Antibody Fv variants against a Flavobacterium helix-turn-helix domain-containing protein

Target, whose residues carry no prefix: MIRLIIYDYKNFTEKHSVKLIYTVDKEYLSKFGKHLKKMREGKNMSQEELANLAEVSLPQITRIERGIINPTICTIKSLSIGLGVEMSYMFSFDNE

Starting Fv, numbered sequentially along its heavy (H:) and light (L:) chains: VH: QVQLQQSRAELARPGASVKMSCKASGYTFTDHIIQWVKQRPGQALEWIGYILPRNGKTKNNQKFKDKATLTADKSSSTAYMQLSSLTSDDSAVYYCARELGGFDYWGQGTTLTVSS VL: DIVLTQSPAILSVTPGDSVSLSCRASQSISTNLHWYQQRSHESPRLLITYASTLASGIPSRFSGNGSGTDFTLNINSVETEDFGMYFCQQWRGSGVTFGGGTKLEIK

Predicted starting complex, target first:
Amino acid sequence: MIRLIIYDYKNFTEKHSVKLIYTVDKEYLSKFGKHLKKMREGKNMSQEELANLAEVSLPQITRIERGIINPTICTIKSLSIGLGVEMSYMFSFDNE
Amino acid sequence: QVQLQQSRAELARPGASVKMSCKASGYTFTDHIIQWVKQRPGQALEWIGYILPRNGKTKNNQKFKDKATLTADKSSSTAYMQLSSLTSDDSAVYYCARELGGFDYWGQGTTLTVSS
Amino acid sequence: DIVLTQSPAILSVTPGDSVSLSCRASQSISTNLHWYQQRSHESPRLLITYASTLASGIPSRFSGNGSGTDFTLNINSVETEDFGMYFCQQWRGSGVTFGGGTKLEIK
């Protein structure tokens, strides 16, 4: 029941503005995160090692692997360089 | 075309050091790991280590931790391997290779002969 | 360390034969296995990535399969240019390791 709170004071802004909403597919983020973990562990890399090699922050790698953030294409590219794999392989998910 | 051109064969005495090169062309040098591999005659390949030229980060096989030092020069698109405290066991062909879903391009090899 | 064991050590065949080369890992490596060819006096050449994906420019007579611990390289109708050494490689566990190789030679 929070949808109209913005309409009071903050609700003027909602009525006269449109919020941008990012598309989120939580199942896809989970699959990507598990795949990233498999690729990283497949090369015997810690999250910190991949973070340093790819120049992506350790907290960001942790959150990506847990599937709780949506990484940018540029972040995925940096991870692919650190892992030594093609971008297409970053999306080659396996079922377990 | 991707090419990895390695430096000429080396002849060295025990205890010396040598530095061999691997010059890359035909791709973005900084974006790909360079792997280094040792092969003695009639023997299996041994992994030495790698370098990512983008940031100079390296990882060595524990066996080569104190033997091999890997560096890269981004301005010349060249990776280097220095082998120190040479012994006859270091006599081998040494390869550099690019990593992209496996070792997809290899240099021609540099032969090192260590003899007294 | 992950040990890769290749068999047979030597495989003698006539051009036109179809062959299978085995690589076994000491523990599961999923599909993280690559195959290389090394002809006499040449550098290695990547044939197969991730157990089954044909590398760029490699003839379709080569194929790979397997996952976990058991992997196979297949050569359908061996050609004279195919004679040489074949080895598998993985990057898991303590780093990169290679198999001891299989020599494919003319009978």

All structures and outcomes here are computed predictions, not measurements, and real binding may differ.

The first mutant combines H:Glu99Phe and H:Gly101Asn in CDR-H3 with L:Arg92Asn and L:Gly93Pro in CDR-L3. It is level with the starting design in silico. H:Phe99 trades a salt bridge with Lys43 for nonpolar contact, and H:Asn101 keeps the backbone hydrogen bond to Gly84. The light-chain replacements give up hydrogen bonds to Glu41 and Asn44, while H:Asp31 gains a salt bridge with Lys77. Gains and losses may cancel. The start remains the working design.

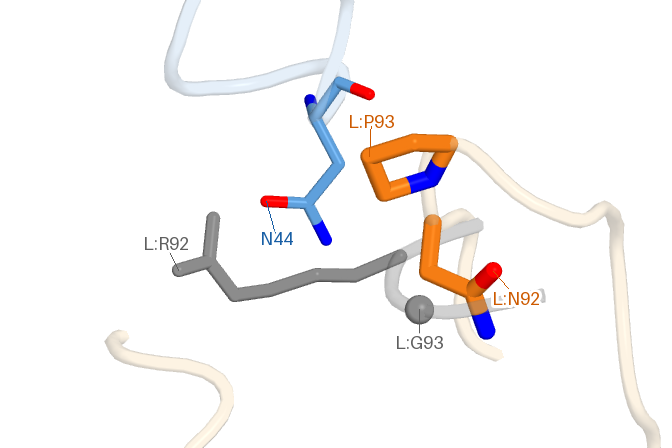
L:Arg92Asn and L:Gly93Pro near Asn44, with the old binder laid onto the new pose; old side chains are gray, new ones orange and target residues blue. Each close-up shows one of several predicted models, with close polar atoms joined by dashes; the text follows the consensus of the predictions, so the two can differ.

H:Leu52Ile, H:Arg54His, H:Leu100Gly and L:Thr31Arg together underperform the working design by a wide margin. The model cannot place this mutant reliably, so there are no new contacts to read. Previously H:Leu52 lay against Leu53 and Ile81, and H:Leu100 against Val85 and Glu86. Disturbing both patches at once may be costly, but no single replacement can be blamed.

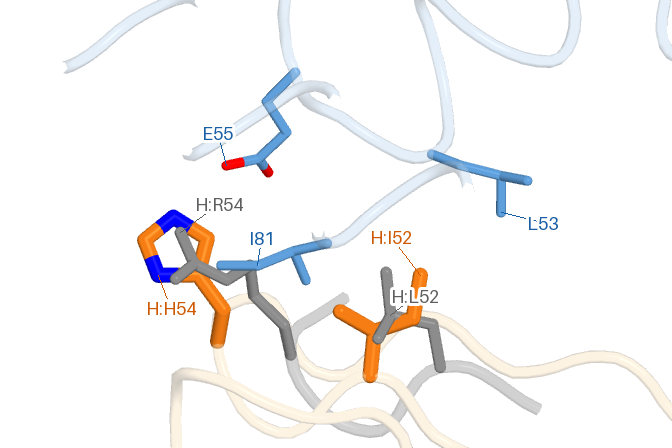
H:Leu52Ile and H:Arg54His with target Leu53, Glu55 and Ile81.

H:Glu99Leu, alone in CDR-H3, outperforms the working design in silico. The salt bridge with Lys43 disappears, while the contact with Gly84 stays. A glycine leaves its backbone exposed to close approach, and covering it with leucine plausibly costs less than stripping water from a carboxylate there. This mutant becomes the working design.

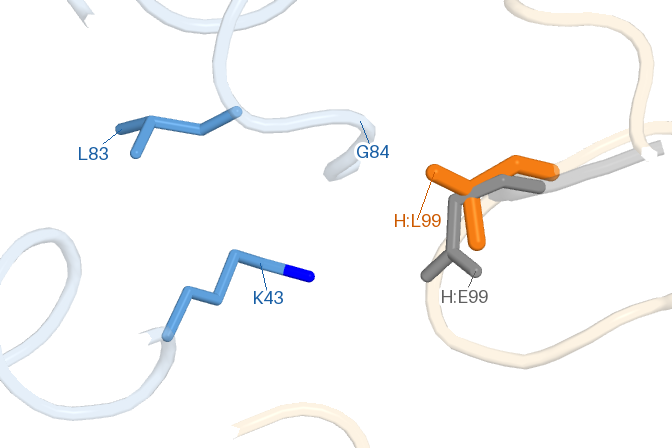
H:Glu99Leu with target Lys43, Leu83 and Gly84.

With H:Leu52Tyr in CDR-H2, the mutant is inferior by the score. Tyrosine meets the same helical residues as leucine, Leu53 and Ile81, so the contacts do not explain the drop. Possibly the rigid ring fits less well between these aliphatic side chains. H:Leu52 stays.

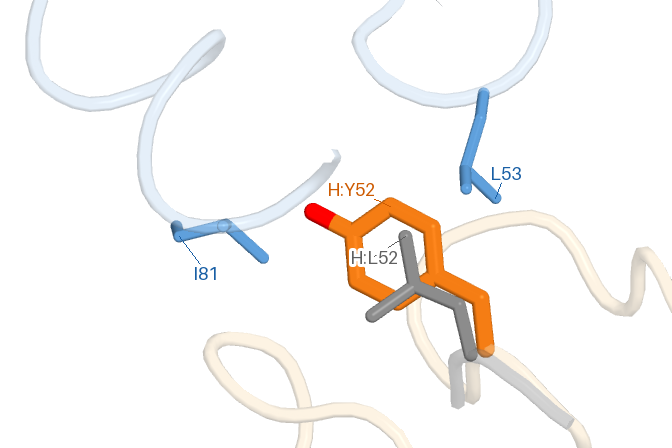
H:Leu52Tyr with target Leu53 and Ile81.

A mutant carrying H:Gly56Asp, H:Leu100Asn and L:Arg92Ala is superior by the score. In CDR-H3, H:Leu100 rested against Val85 and Glu86, whereas H:Asn100 hydrogen-bonds to both the side chain and the backbone of Glu86. An amide seems well suited to this polar stretch of loop. L:Ala92 gives up the arginine's backbone hydrogen bond with Asn44, position H:56 has no stable target contact before or after, and H:Asp31 gains a salt bridge with Lys77. The contributions cannot be separated, and all three replacements enter the working design.

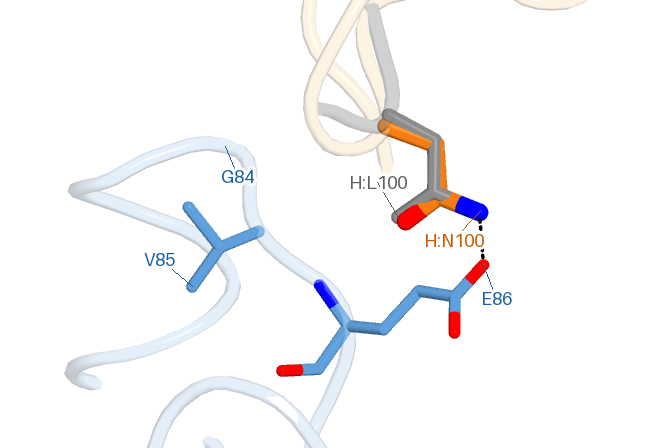
H:Leu100Asn with target Gly84, Val85 and Glu86.

H:Arg54Met, H:Asn55Arg and H:Lys59Arg, all in CDR-H2, make a mutant that is far inferior by the score. H:Arg55 forms a salt bridge with Glu55 and a hydrogen bond to the Ala54 backbone, replacing the asparagine's bond to the Leu53 backbone. H:Met54 loses the arginine's faint contact with Glu55 and Ile81, and position H:59 still only grazes Glu49. The contacts give no clear cause, but the new charge pair does not rescue the combination.

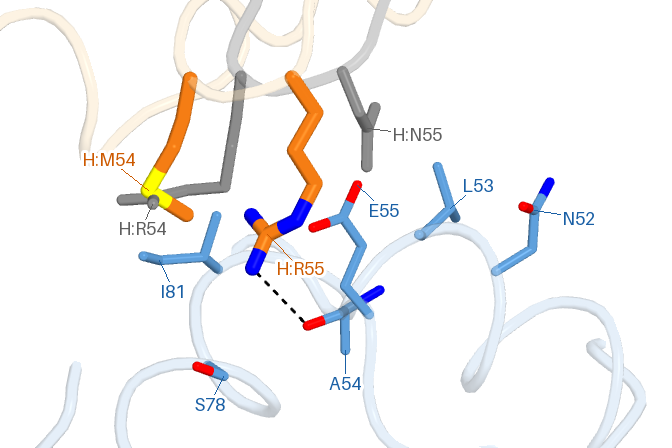
H:Asn55Arg and H:Arg54Met with target Asn52, Leu53, Ala54, Glu55, Ser78 and Ile81.

H:Ile33Thr in CDR-H1 leaves the score about where it was. The isoleucine only brushes Leu53, Ile81 and Gly82, and the smaller threonine has no lasting contact, so there is apparently little to lose. H:Asn55 adds a hydrogen bond to Glu55 without evident benefit. The working design keeps H:Ile33.

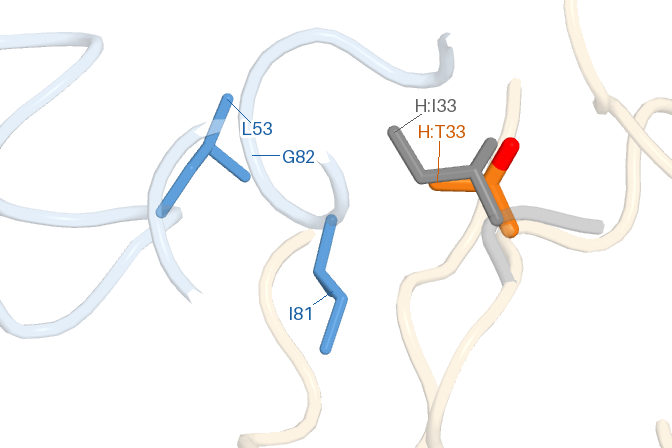
H:Ile33Thr with target Leu53, Ile81 and Gly82.

H:Leu99Phe sharply underperforms the working design in silico. The leucine sat on Gly84, but the ring lies against Glu49, on another part of the target, which suggests a shifted pose. Phenylalanine did reach Gly84 in the first mutant, among different neighbours, so its fit seems to depend on the surrounding loops. Leucine is retained.

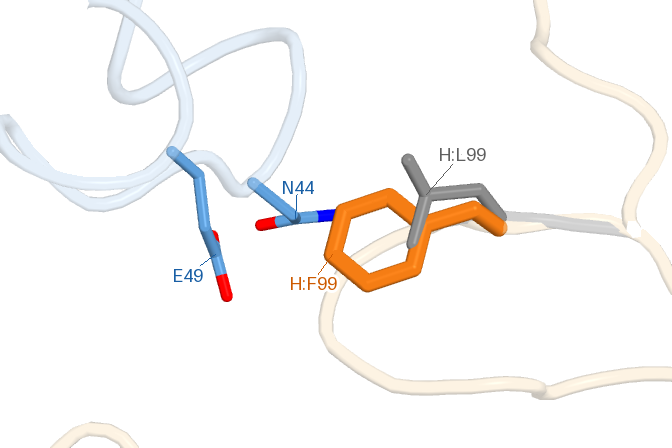
H:Leu99Phe near Asn44 and Glu49, with the old binder laid onto the new pose.

L:Ser94Thr in CDR-L3 neither outperforms nor underperforms the working design. Both small hydroxyl side chains just skim Asn44, and the added methyl group finds no new partner. The replacement is not kept.

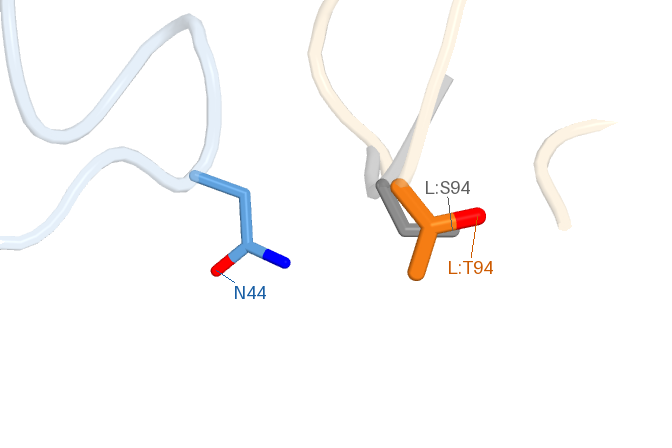
L:Ser94Thr with target Asn44.

With H:Ile33Phe, the mutant outperforms the working design in silico. Where isoleucine hardly reached the target, the ring settles against Leu53, Gly82 and Gly84. It probably fills the space that the two glycines leave beside Leu53. H:Asn55 also gains a hydrogen bond to Glu55, but that appeared with threonine too, so the added nonpolar contact is the likelier cause. H:Phe33 is carried forward.

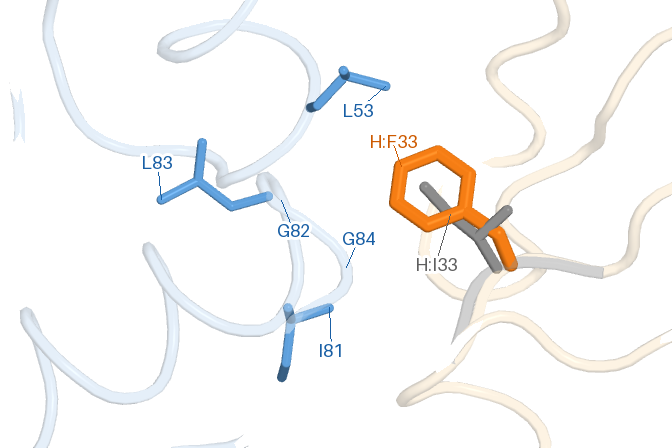
H:Ile33Phe with target Leu53, Ile81, Gly82, Leu83 and Gly84.

H:Phe33Asn, H:Arg54Lys, H:Asn55Ser and L:Tyr50Asn together are greatly inferior by the score. H:Asn33 gives up the ring's contacts. H:Arg54, which in the working design now pairs with Glu55, hydrogen-bonds to Ser78 and leans on Ile81, becomes a lysine that scarcely reaches the target. H:Ser55 loses the hydrogen bonds to Asn52, Leu53 and Glu55, and both H:Asp31 and H:Leu52 come away from Ile81. L:Asn50 still meets Tyr89. The broad loss across CDR-H1 and CDR-H2 is the probable cause, and the set is dropped.

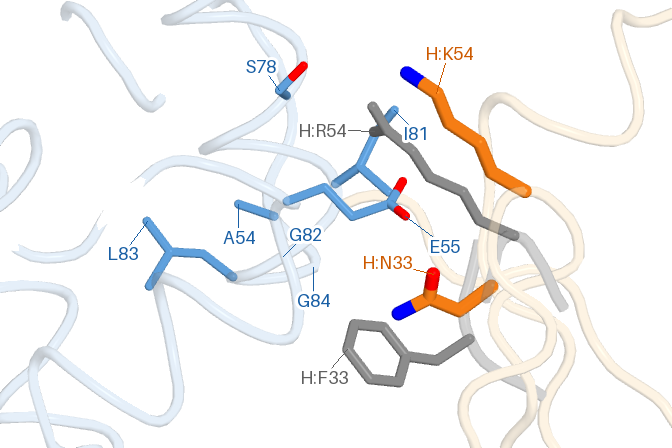
H:Phe33Asn and H:Arg54Lys with target Ala54, Glu55, Ser78, Ile81, Gly82, Leu83 and Gly84.

The combination of H:Gly101Asn, L:Tyr50Leu, L:Trp91Asn and L:Ala92Gly is superior by the score. H:Asn101 keeps the backbone hydrogen bond with Gly84, adds contact with Val85 and Glu86, and bonds to the Glu86 backbone. In CDR-L2, leucine takes over the tyrosine's contact with Tyr89. In CDR-L3, L:Trp91 no longer covers Lys43, and position L:92 stays marginal. L:Asn32 gains a hydrogen bond to Lys43, perhaps using room the tryptophan leaves. H:Asn101 lacked its extra contacts in the first mutant, so they probably depend on context. All four replacements join the working design, with no one of them isolated as the cause.

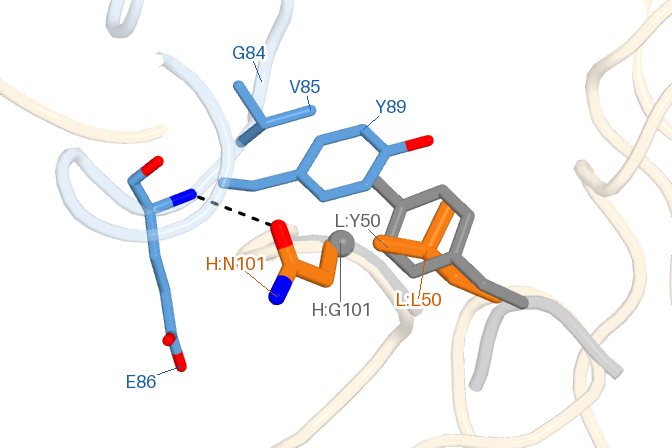
H:Gly101Asn and L:Tyr50Leu with target Gly84, Val85, Glu86 and Tyr89.

L:Asn32Tyr in CDR-L1 ties with the working design in silico. Asparagine hydrogen-bonds to Lys43 and the Gly42 backbone. Tyrosine instead bonds to the Met39 backbone and lies along Met39, Gly42 and Lys43. The two ways of engaging this helix end appear about equivalent, and L:Asn32 stays.

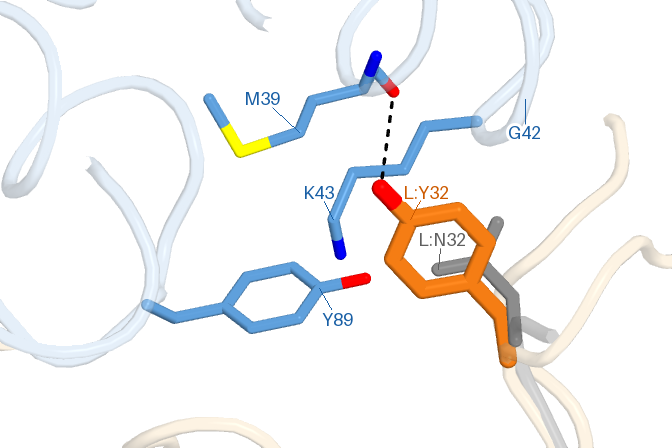
L:Asn32Tyr with target Met39, Gly42, Lys43 and Tyr89.

H:Asp31Asn, H:Phe33Met, H:Leu99Tyr and L:Leu50Val give a mutant that heavily underperforms in silico. Neutralizing H:Asp31 removes the salt bridge with Lys77, and H:Met33 reaches Leu53 but neither glycine. H:Tyr99 stays on Gly84, and both it and H:Asn101 gain hydrogen bonds to Lys43. However, H:Asn101 lets go of Glu86, and H:Asn55 loses its bond to Glu55. L:Val50 still touches Tyr89. The bonds to Lys43 apparently cannot offset the scattered losses, and nothing is kept.

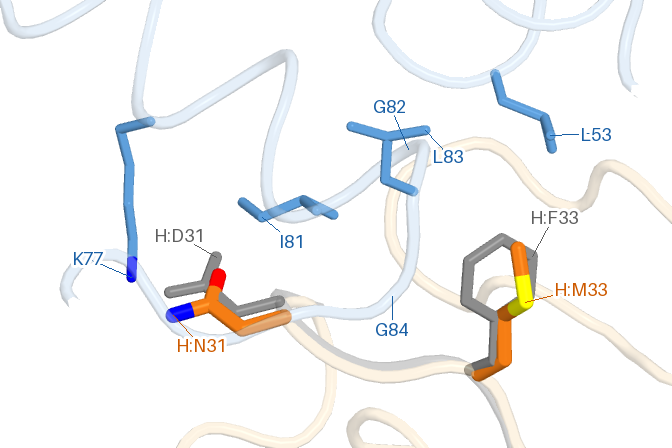
H:Phe33Met and H:Asp31Asn with target Leu53, Lys77, Ile81, Gly82, Leu83 and Gly84.

When H:Asp31Asn is joined by L:Ser30Leu and L:Asn32His, the result is inferior by the score. The Lys77 salt bridge is again lost. L:His32 lies against Gly42, Lys43 and Tyr89 without the asparagine's hydrogen bonds, and L:Leu30 reaches Lys38, while CDR-H2 loses some contact with Asn52 and Glu55. Trading polar bonds for contact at the rim may be unfavorable, although H:Asp31Asn is never tested alone. The working design is unchanged.

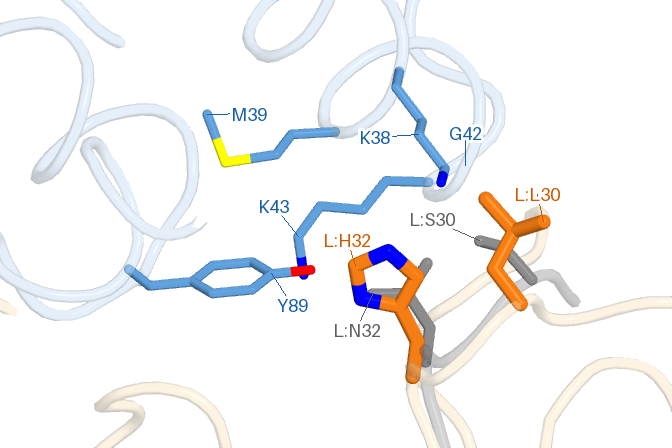
L:Asn32His and L:Ser30Leu with target Lys38, Met39, Gly42, Lys43 and Tyr89.

H:Asn55Asp, L:Ser30Gly and L:Asn32Arg together prove far inferior by the score. No dependable pose emerges, so any explanation rests on the earlier structure. There, aspartate would face Glu55 and could not donate the amide's hydrogen bond to the Leu53 backbone, while arginine would sit next to Lys43. Either meeting of like charges could hurt. L:Ser30 had only slight contact with Gly42. The set is discarded.

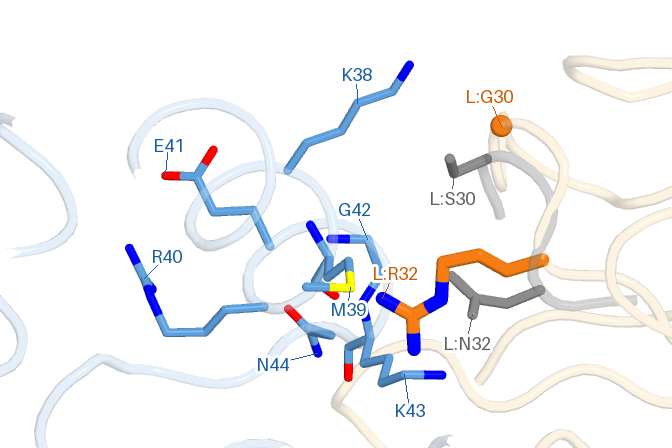
L:Asn32Arg and L:Ser30Gly near the target segment from Lys38 to Asn44, with the mutant laid onto the earlier design's pose.

H:Leu52Gln underperforms the working design in silico. Glutamine hydrogen-bonds to the Leu53 backbone but gives up the nonpolar contact with Leu53 and Ile81. Its neighbours loosen too: H:Phe33 leaves Gly84, H:Asn55 loses its own bond to the Leu53 backbone, and H:Lys57 slips off Leu53. Taken with the tyrosine result, this suggests that the site prefers a side chain that is both nonpolar and modest in size. Leucine stays.

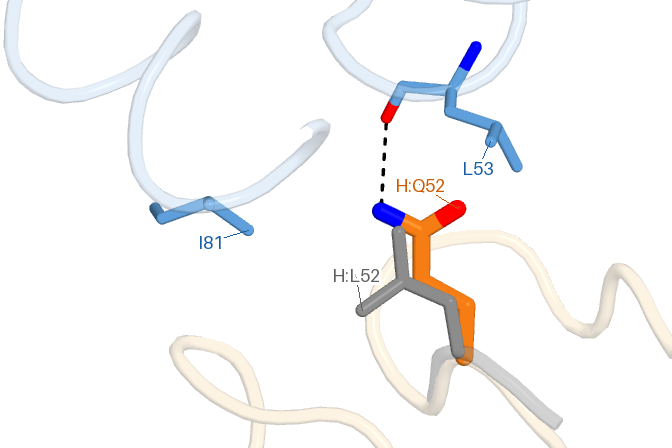
H:Leu52Gln with target Leu53 and Ile81.

For H:Lys57His in CDR-H2, the score is essentially unchanged. Histidine rests against Asn52 and Leu53 just as lysine does, which suggests that a full positive charge is not needed here. H:Lys57 remains.

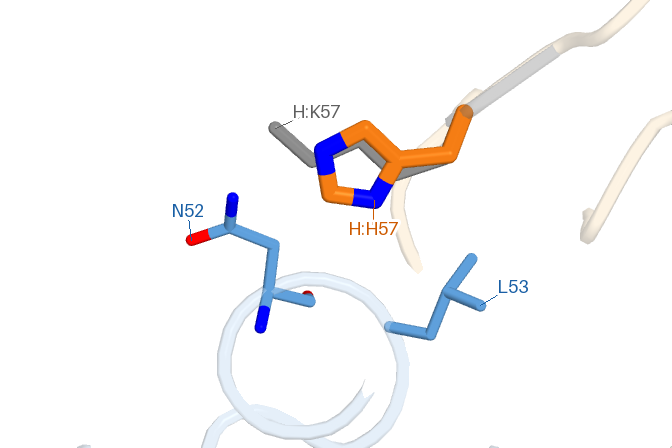
H:Lys57His with target Asn52 and Leu53.

The best design overall is the working design, which far outperforms the start in silico and has a confidently predicted interface. It carries H:Ile33Phe, H:Gly56Asp, H:Glu99Leu, H:Leu100Asn, H:Gly101Asn, L:Tyr50Leu, L:Trp91Asn and L:Arg92Gly, the last by way of alanine.

Final sequence: VH: QVQLQQSRAELARPGASVKMSCKASGYTFTDHFIQWVKQRPGQALEWIGYILPRNDKTKNNQKFKDKATLTADKSSSTAYMQLSSLTSDDSAVYYCARLNNGFDYWGQGTTLTVSS VL: DIVLTQSPAILSVTPGDSVSLSCRASQSISTNLHWYQQRSHESPRLLITLASTLASGIPSRFSGNGSGTDFTLNINSVETEDFGMYFCQQNGGSGVTFGGGTKLEIK

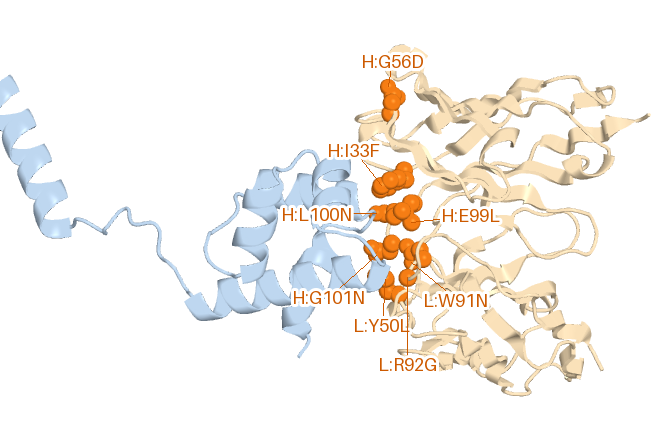
The whole final complex, with the target in pale blue, the binder in pale orange and side chains that differ from the start as orange spheres.

The predictions favor a binder that covers the target's Leu53, Ile81, Gly82 and Gly84 with well-fitted nonpolar side chains. Single replacements give the clearest support: phenylalanine at H:33, leucine at H:52 and leucine at H:99, where it is preferred even to a glutamate paired with Lys43.

Around this core, the predictions favor polar partners, though the evidence comes mostly from combined replacements. Asparagines at H:100 and H:101 bond to the Gly84–Glu86 loop, H:Asn55 donates to the Leu53 backbone and Glu55, and H:Arg54 reaches Ser78 and Ile81. H:Asp31 pairs with Lys77, and H:Lys59 with Glu49. On the light chain, asparagine or tyrosine at L:32 serves the Gly42–Lys43 helix end, and L:Leu50 meets Tyr89. Conservative changes at H:57 and L:94 make little difference.

The predictions argue against tyrosine or glutamine at H:52 and against an aromatic ring at H:99 in the improved designs. More tentatively, they argue against removing the charge at H:31, replacing H:Arg54 and H:Asn55 together, or placing like charges opposite Glu55 and Lys43. A new hydrogen bond or salt bridge is not expected to improve binding when it comes at the cost of the nonpolar core or the bonds around it.